# Shaping a nanobody against a Streptosporangiales aminotransferase

The target is an aminotransferase from Streptosporangiales, possibly a single domain of it. Its site combines a positively charged loop with a largely hydrophobic helical surface.

Target sequence: MPEYPSQTPSVTVEAVGRKCPIPIIMLAARLHEVPIGAVIAVTADDPAAHADIPAWCRMKMHEFVTERPLGRGSAFHIRRMY

Starting nanobody: EVQLVESGGGLVQPGGSLTLSCAASGFTDDIWYMAWYRQAPGKKRELVAGIDDDGDADYADSVKGRFTISRDNAKNSVYLQMNSLRAEDTAVYYCAAVTYDEDTGEIETYWGQGTLVTVSS

In silico complex, binder last:
């Protein structure tokens, strides 16, 4: 049983229908709502989010955990690292 | 110099209404998102309502149906119409404006000085 990958997001930011960079701005505004080390999710359907959210995580040194497809768009899972 | 100037706070009875205004000046970058936050004594600052450059708004659950955010992009101004006010809405309300540097990923939030809203009999 893998020990690491299964953290359920405690907060989900709803940004389907918004264009980048709005989903990133909304994610950043709510990142403090989860403890350090916990996962936050943002939902988005802008095609740019597939590249922009992981890139933002790298630039800000948060962990991009995974992208989970939804019926519309995806849920992007980010671990707060600080 | 970047400035955010809030106005419209005051003392109001429960069930009453107020309109908060915020004018942004001195910005050279696009303001992607404007918002109202509030902070009650002993509590953390919390998002009340936000509005993006397309006019799409989001609200805290505690204010949905009672508060309405709007934005005038030509004036770089944001407004908060607060109806059906409750004692729990008593707080200092802060205007925020958010810029984004796509080359660095930097998000910068600029804050006003705040305007006090007191809801009391």
């Amino acid at each position: 049983m893998p020990e690491y990958p299964s953290q359920t997001p405690s907060v989900t930011v709803e940004a389907v229908g918004r264009k980048c960079p709005i989903p990133i701005i909304m994610l950043a505004a709510r990142l403090h709502e989860v403890p350090i080390g916990a996962v936050i999710a943002v939902t988005a359907d802008d095609p740019a989010a597939h590249a922009d959210i992981p890139a933002w995580c790298r630039m800000k040194m948060h962990e991009f955990v995974t992208e989970r497809p939804l019926g519309r768009g995806s849920a992007f899972h980010i671990r707060r690292m600080y | 110099e970047v400035q955010l100037v809030e106005s419209g706070g005051g003392l109001v009875q429960p069930g009453g209404s107020l309109t908060l205004s915020c004018a942004a000046s001195g910005f050279t970058d696009d303001i992607w998102y404007m918002a109202w936050y509030r902070q009650a004594p002993g509590k953390k600052r919390e998002l009340v309502a936000g509005i993006d450059d397309d006019g799409d708004a989001d609200y805290a659950d505690s204010v949905k149906g009672r508060f309405t955010i709007s934005r005038d992009n030509a004036k770089n101004s944001v407004y908060l119409q607060m109806n059906s006010l409750r004692a729990e809405d008593t707080a200092v309300y802060y205007c925020a404006a958010v810029t984004y540097d796509e080359d660095t990923g930097e998000i910068e939030t600029y804050w006003g000085q705040g305007t006090l809203v007191t809801v009391s009999s």

Numbering runs sequentially along each chain. Initially, the binder's CDR2 loop forms salt bridges from D52 and D58 to target R18, and from D54 to target K19. CDR1 and CDR3 cover target P21, I22, I24 and I25, and CDR3 also reaches target W56 and K60.

Nothing here is measured: all structures and binding effects are computed. Each trial mutates the working design, the best binder so far.

## Trial 1: D to G at position 54, Y to D at position 100

Can both side chains shrink?

Result: The pair is predicted to diminish binding greatly. Binder D54's salt bridge to target K19 and Y100's ring against target P21 are removed. Either loss could matter, and the variant cannot be placed reliably.

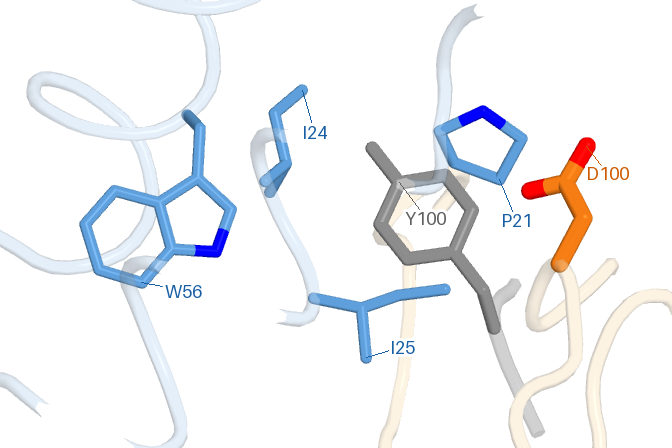
Y to D at position 100 near target P21 and W56, with the old side chain gray, the new orange and target residues blue. Here and below, any dashes link polar atoms that lie close in one sampled model; the description keeps to bonds found in a majority of the models.

## Trial 2: D to S at position 56, Y to Q at position 100

Do neutral, polar replacements suit?

Result: The modelled interaction gets weaker. The original residues rest against target R18 and P21 respectively; where their replacements sit is uncertain.

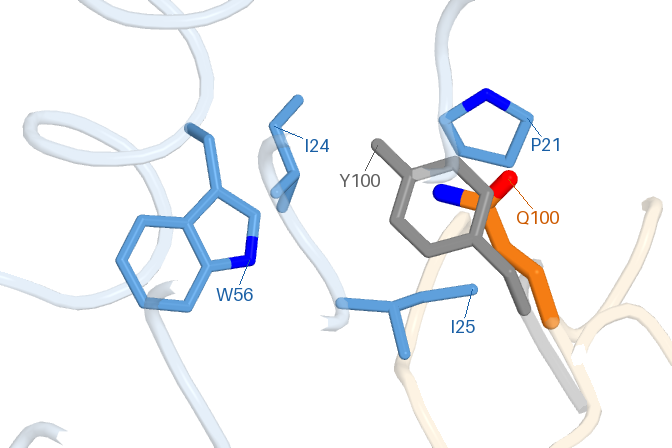
Y to Q at position 100, overlaid on the earlier pose near target P21.

## Trial 3: D to E at position 52

Does one extra methylene matter?

Result: This variant is predicted to bind worse. Binder D52 pairs with target R18 and touches target I22. A longer acid may fit less neatly, though no dependable pose confirms this.

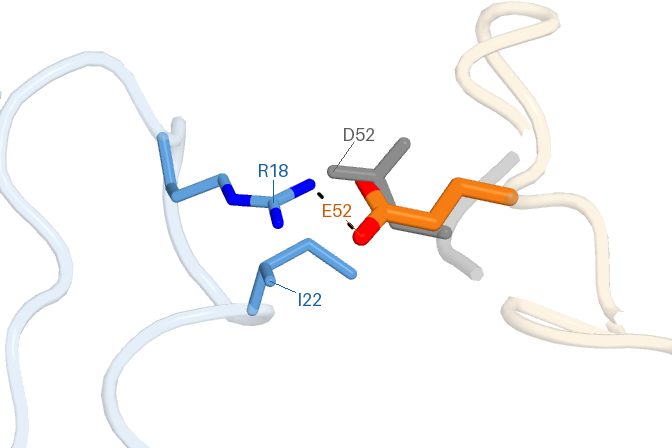
D to E at position 52, beside target R18 and I22.

## Trial 4: Y to L at position 100, I to F at position 107

Can CDR3 carry its ring elsewhere?

Result: The modelled interaction gets much weaker. Binder Y100 originally meets target P21, and I107 meets target I24, I25 and W56. The new pose is unresolved, but hydrophobicity alone seems insufficient.

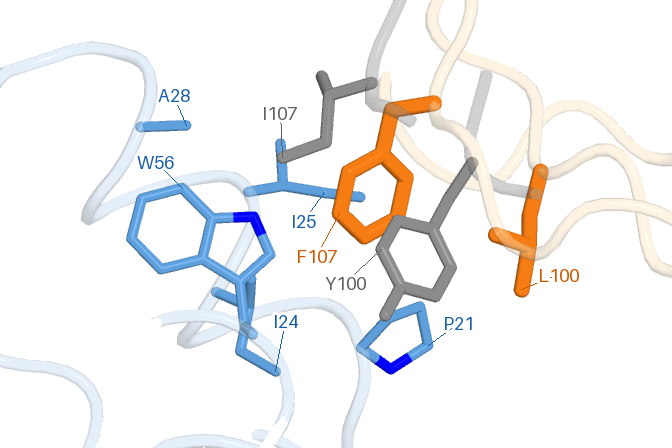
Y to L at position 100 and I to F at position 107, near target P21 and I25.

## Trial 5: Y to Q at position 100

What does glutamine do alone?

Result: It is predicted to diminish binding, which could account for trial 2. The pose is uncertain, but a flexible amide probably covers target P21 less well than a ring.

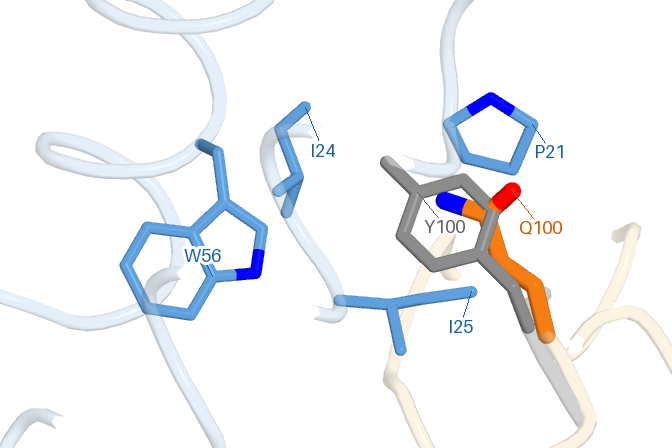
Y to Q at position 100, superimposed on the earlier pose near target P21.

## Trial 6: E to Y at position 102

What if a CDR3 acid becomes aromatic?

Result: The mutation is predicted to boost binding greatly and joins the working design. Binder E102 has no lasting contact, whereas Y102 lies against target P21, plausibly because aromatic faces stack well on proline.

Binder Y100 also gains target I24 and W56. In exchange, binder W32, Y33 and I107 lose target I22, I25 and W56 respectively.

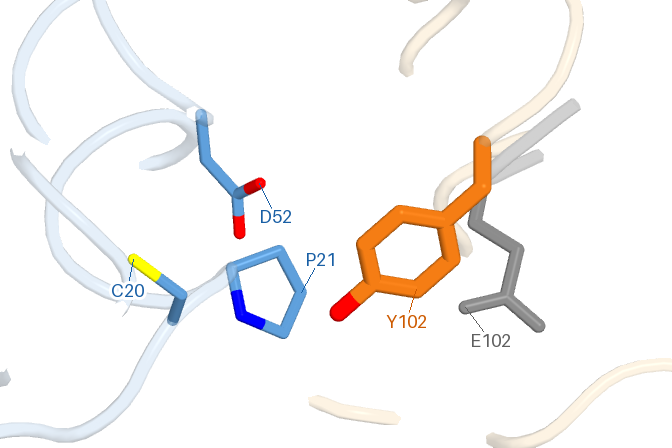
E to Y at position 102, beside target C20 and P21.

## Trial 7: D to V at position 56, E to D at position 106

How do valine and a shorter acid fare?

Result: The modelled interaction gets stronger, and both mutations are kept. Binder V56 rests on target R18, which D56 by now only grazes. Binder D106 preserves the salt bridge to target K60, and D54 settles against target K19. Closer CDR2 packing may help, but neither mutation is isolated.

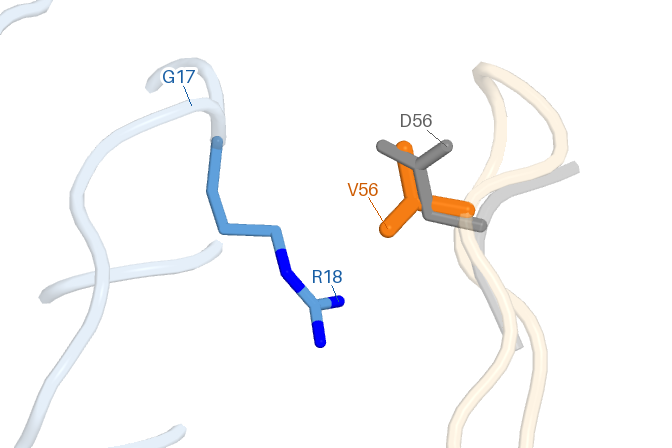
D to V at position 56, beside target G17 and R18.

## Trial 8: W to Y at position 32, T to R at position 104

What follows from a smaller ring and an added charge?

Result: Predicted binding is about unchanged, so the working design stands. Binder Y32 keeps target P21 but loses target I25. Binder R104, like threonine, merely skims target M59 and K60.

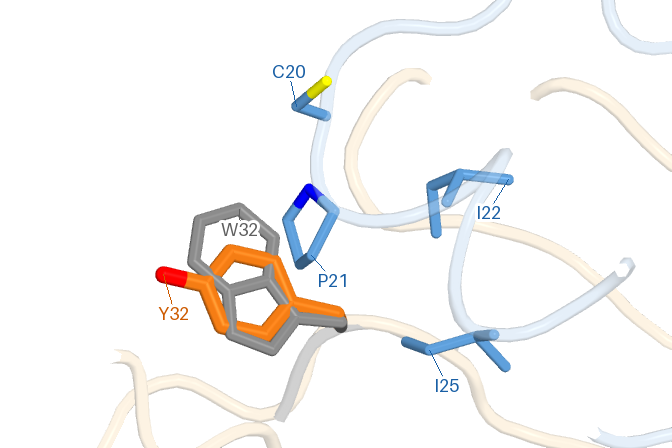
W to Y at position 32, near target P21 and I25.

## Trial 9: D to N at position 103, I to T at position 107

Does CDR3 accept an amide and a hydroxyl?

Result: The variant is predicted to bind much worse. Binder T107 trades target I24 and I25 for A28 and hydrogen bonds with target W56 and K60, while N103 loses a faint touch on target M59. The new bonds may not repay the lost hydrophobic packing.

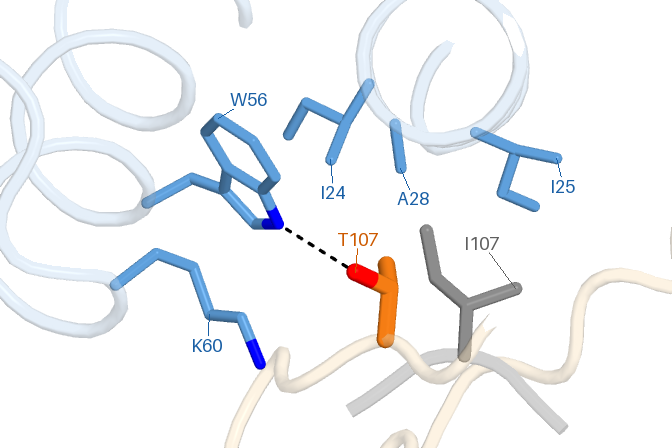
I to T at position 107, near target A28, W56 and K60.

## Trial 10: A to T at position 57, I to Y at position 107

Is there room for larger residues?

Result: The modelled interaction holds roughly steady, and neither mutation is kept. Binder Y107 loses target I24 but retains I25 and reaches A28 and A29, perhaps an even trade. Binder T57 just brushes target R18.

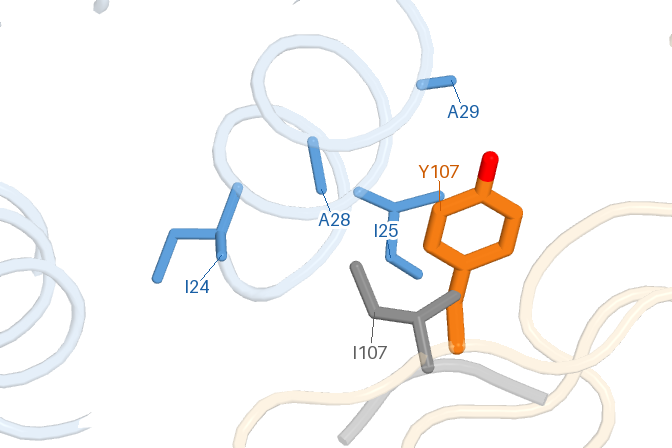
I to Y at position 107, near target I25, A28 and A29.

## Trial 11: W to I at position 32, Y to Q at position 100

Are these two rings replaceable?

Result: Replacing them is predicted to diminish binding sharply. Binder I32 keeps tryptophan's partners, but Q100 loses target I24 and W56. The binder shifts, separating Y102 from target P21 and G105 from target W56, which suggests that Y100 braces CDR3.

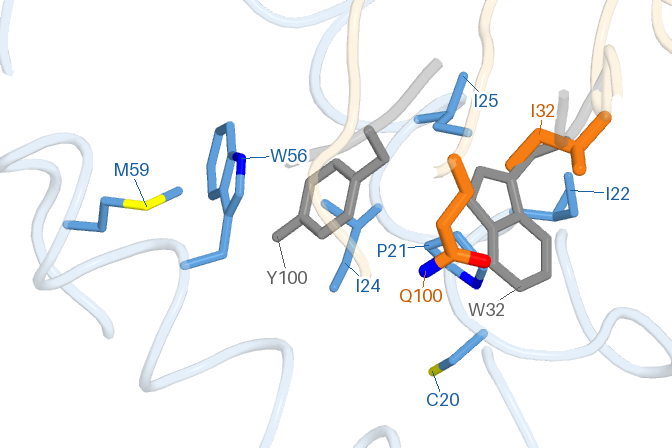
W to I at position 32 and Y to Q at position 100, around target P21 and W56.

## Trial 12: W to I at position 32, D to G at position 106

What if that isoleucine accompanies a glycine instead?

Result: The modelled interaction gets weaker. Binder I32 still meets target P21 and I25, but G106 cannot form the salt bridge to target K60. That loss is a plausible cause, though not isolated.

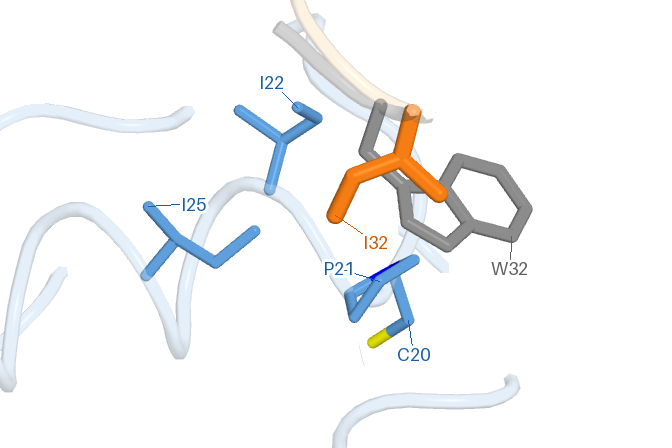
W to I at position 32, near target P21 and I25.

## Trial 13: G to M at position 105, I to L at position 107

How does added hydrophobic bulk fare?

Result: This variant is predicted to bind far worse. Binder M105 touches target D52, A55 and W56 but lacks glycine's backbone hydrogen bond to W56. Binder L107 loses target I24, and Y100 loses target I24 and W56, suggesting a displaced loop.

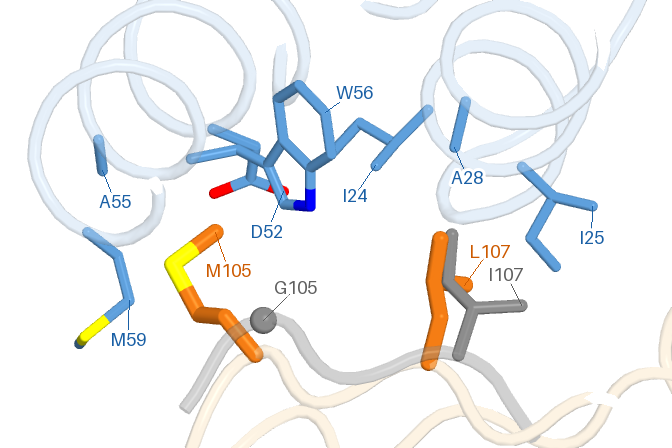
G to M at position 105 and I to L at position 107, near target I25 and W56.

## Trial 14: D to S at position 30, V to Y at position 56

What do a CDR1 serine and a CDR2 ring bring?

Result: Together they are predicted to boost binding, and both enter the working design. Binder position 30 has no stable contact either way. Binder Y56 replaces valine against target R18, where a ring could favor the flat, charged guanidinium group. The gain comes despite W32 losing its packing with target I25, and D54 with target K19.

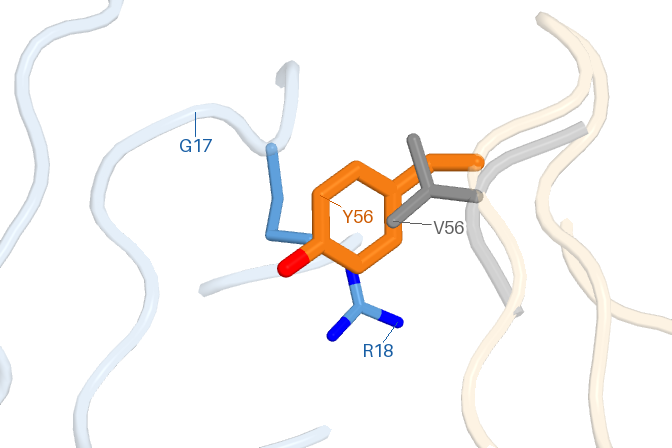
V to Y at position 56, beside target G17 and R18.

## Trial 15: W to V at position 32, Y to D at position 56

Can valine and aspartate stand in for rings?

Result: The modelled interaction gets far weaker. Binder V32 still touches target P21, but D56 only grazes target G17 and R18. Opposite charge apparently cannot replace tyrosine's packing, although shrinking position 32 may contribute.

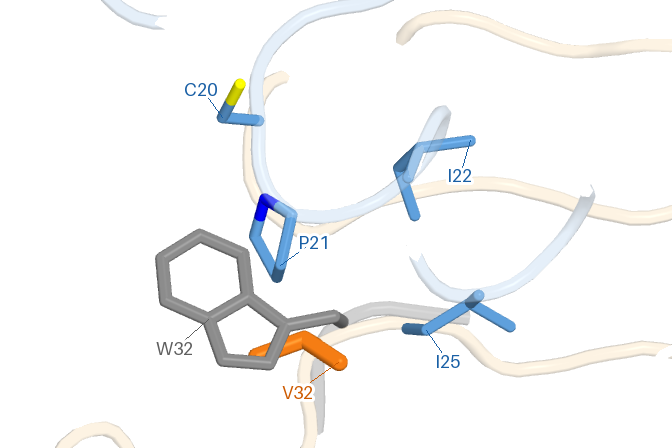
W to V at position 32, near target P21.

## Trial 16: D to E at position 52, G to A at position 105

What does one more carbon at each position do?

Result: The pair is predicted to diminish binding greatly. Binder E52 retains target R18 and I22, while A105 meets target M59 and K60 but loses the backbone bond to target W56. Both may cost something, since E52 alone is unfavorable in trial 3.

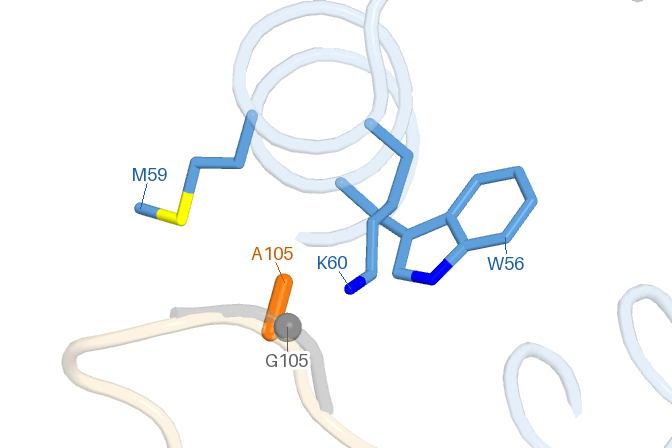
G to A at position 105, near target W56, M59 and K60.

## Trial 17: W to L at position 32, D to S at position 52

Do smaller, uncharged residues suit?

Result: The design is predicted to bind much worse. Binder L32 adds target I25, but S52 loses the salt bridge to target R18. The pose shifts, pulling binder Y100 and G105 off target W56, so that bridge may help orient the nanobody.

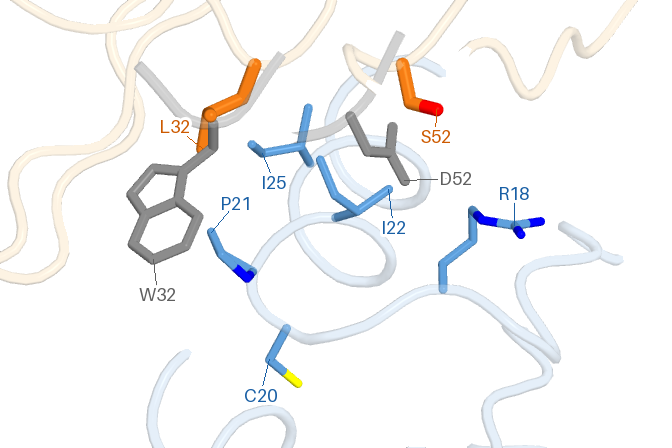
W to L at position 32 and D to S at position 52, near target R18 and P21.

## Trial 18: Y to L at position 56

How does leucine compare with tyrosine?

Result: The modelled interaction gets much weaker. Binder L56 still lies against target R18 and even adds a backbone hydrogen bond, so the contacts do not explain the drop. Lost attraction between ring and cation is one possibility.

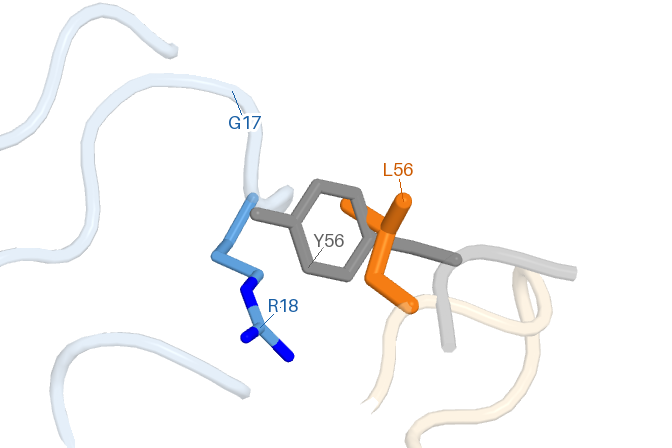
Y to L at position 56, beside target G17 and R18.

## Trial 19: V to A at position 98, G to P at position 105

What if CDR3 is trimmed and stiffened?

Result: These mutations are predicted to diminish binding sharply. Binder A98 keeps target I25, but P105 exchanges the bond to target W56 for contact with target M59. Binder Y100 loses target I24 and W56, and Y102 loses target P21, suggesting that proline distorts the loop.

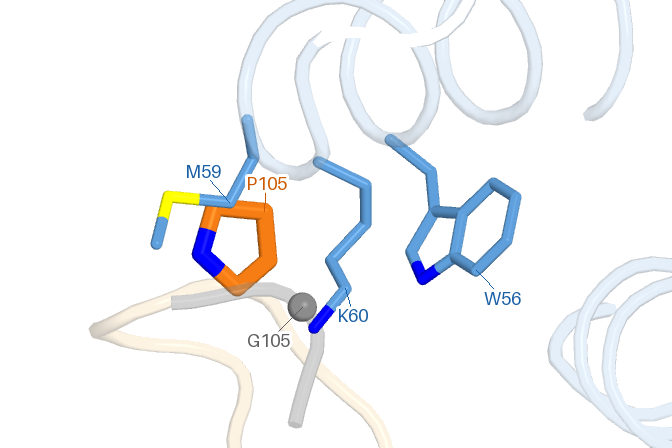
G to P at position 105, near target W56 and M59.

## The best design and what this target wants

The working design from trial 14 is the best overall. It differs from the start by S30, Y56, Y102 and D106, and is predicted to bind far better, with a confidently modelled interface.

Final sequence: EVQLVESGGGLVQPGGSLTLSCAASGFTDSIWYMAWYRQAPGKKRELVAGIDDDGYADYADSVKGRFTISRDNAKNSVYLQMNSLRAEDTAVYYCAAVTYDYDTGDIETYWGQGTLVTVSS

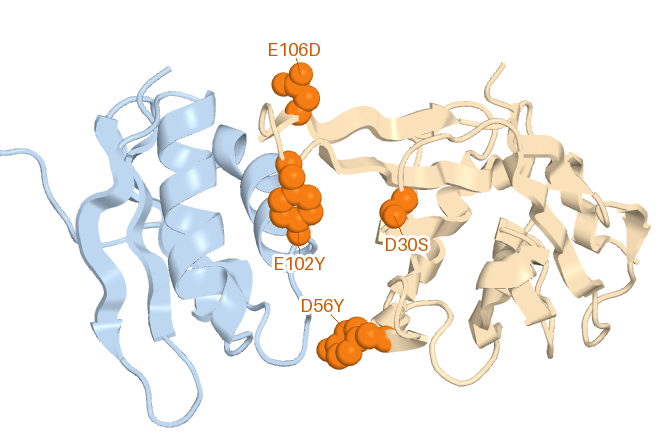
The final complex, with the target pale blue, the binder pale orange and side chains that differ from the start as orange spheres.

Around target R18, the predictions favor short acids at binder positions 52 and 58 (the latter never varied) and tyrosine at 56. Around target P21, they favor aromatic binder residues at 32, 100 and 102, with Y100 also reaching target I24 and W56. Binder G105 supplies a backbone hydrogen bond to target W56, and an acid at 106 pairs with target K60. Binder V98 and I107 cover target I25, with tyrosine apparently tolerated at 107.

The predictions disfavor lengthening binder D52 or replacing Y56 with leucine or Y100 with glutamine. Paired mutations also caution against any side chain at 105, a small polar residue at 107, and removing the acids at 52 or 106. New contacts elsewhere do not appear to make up for disturbing this core.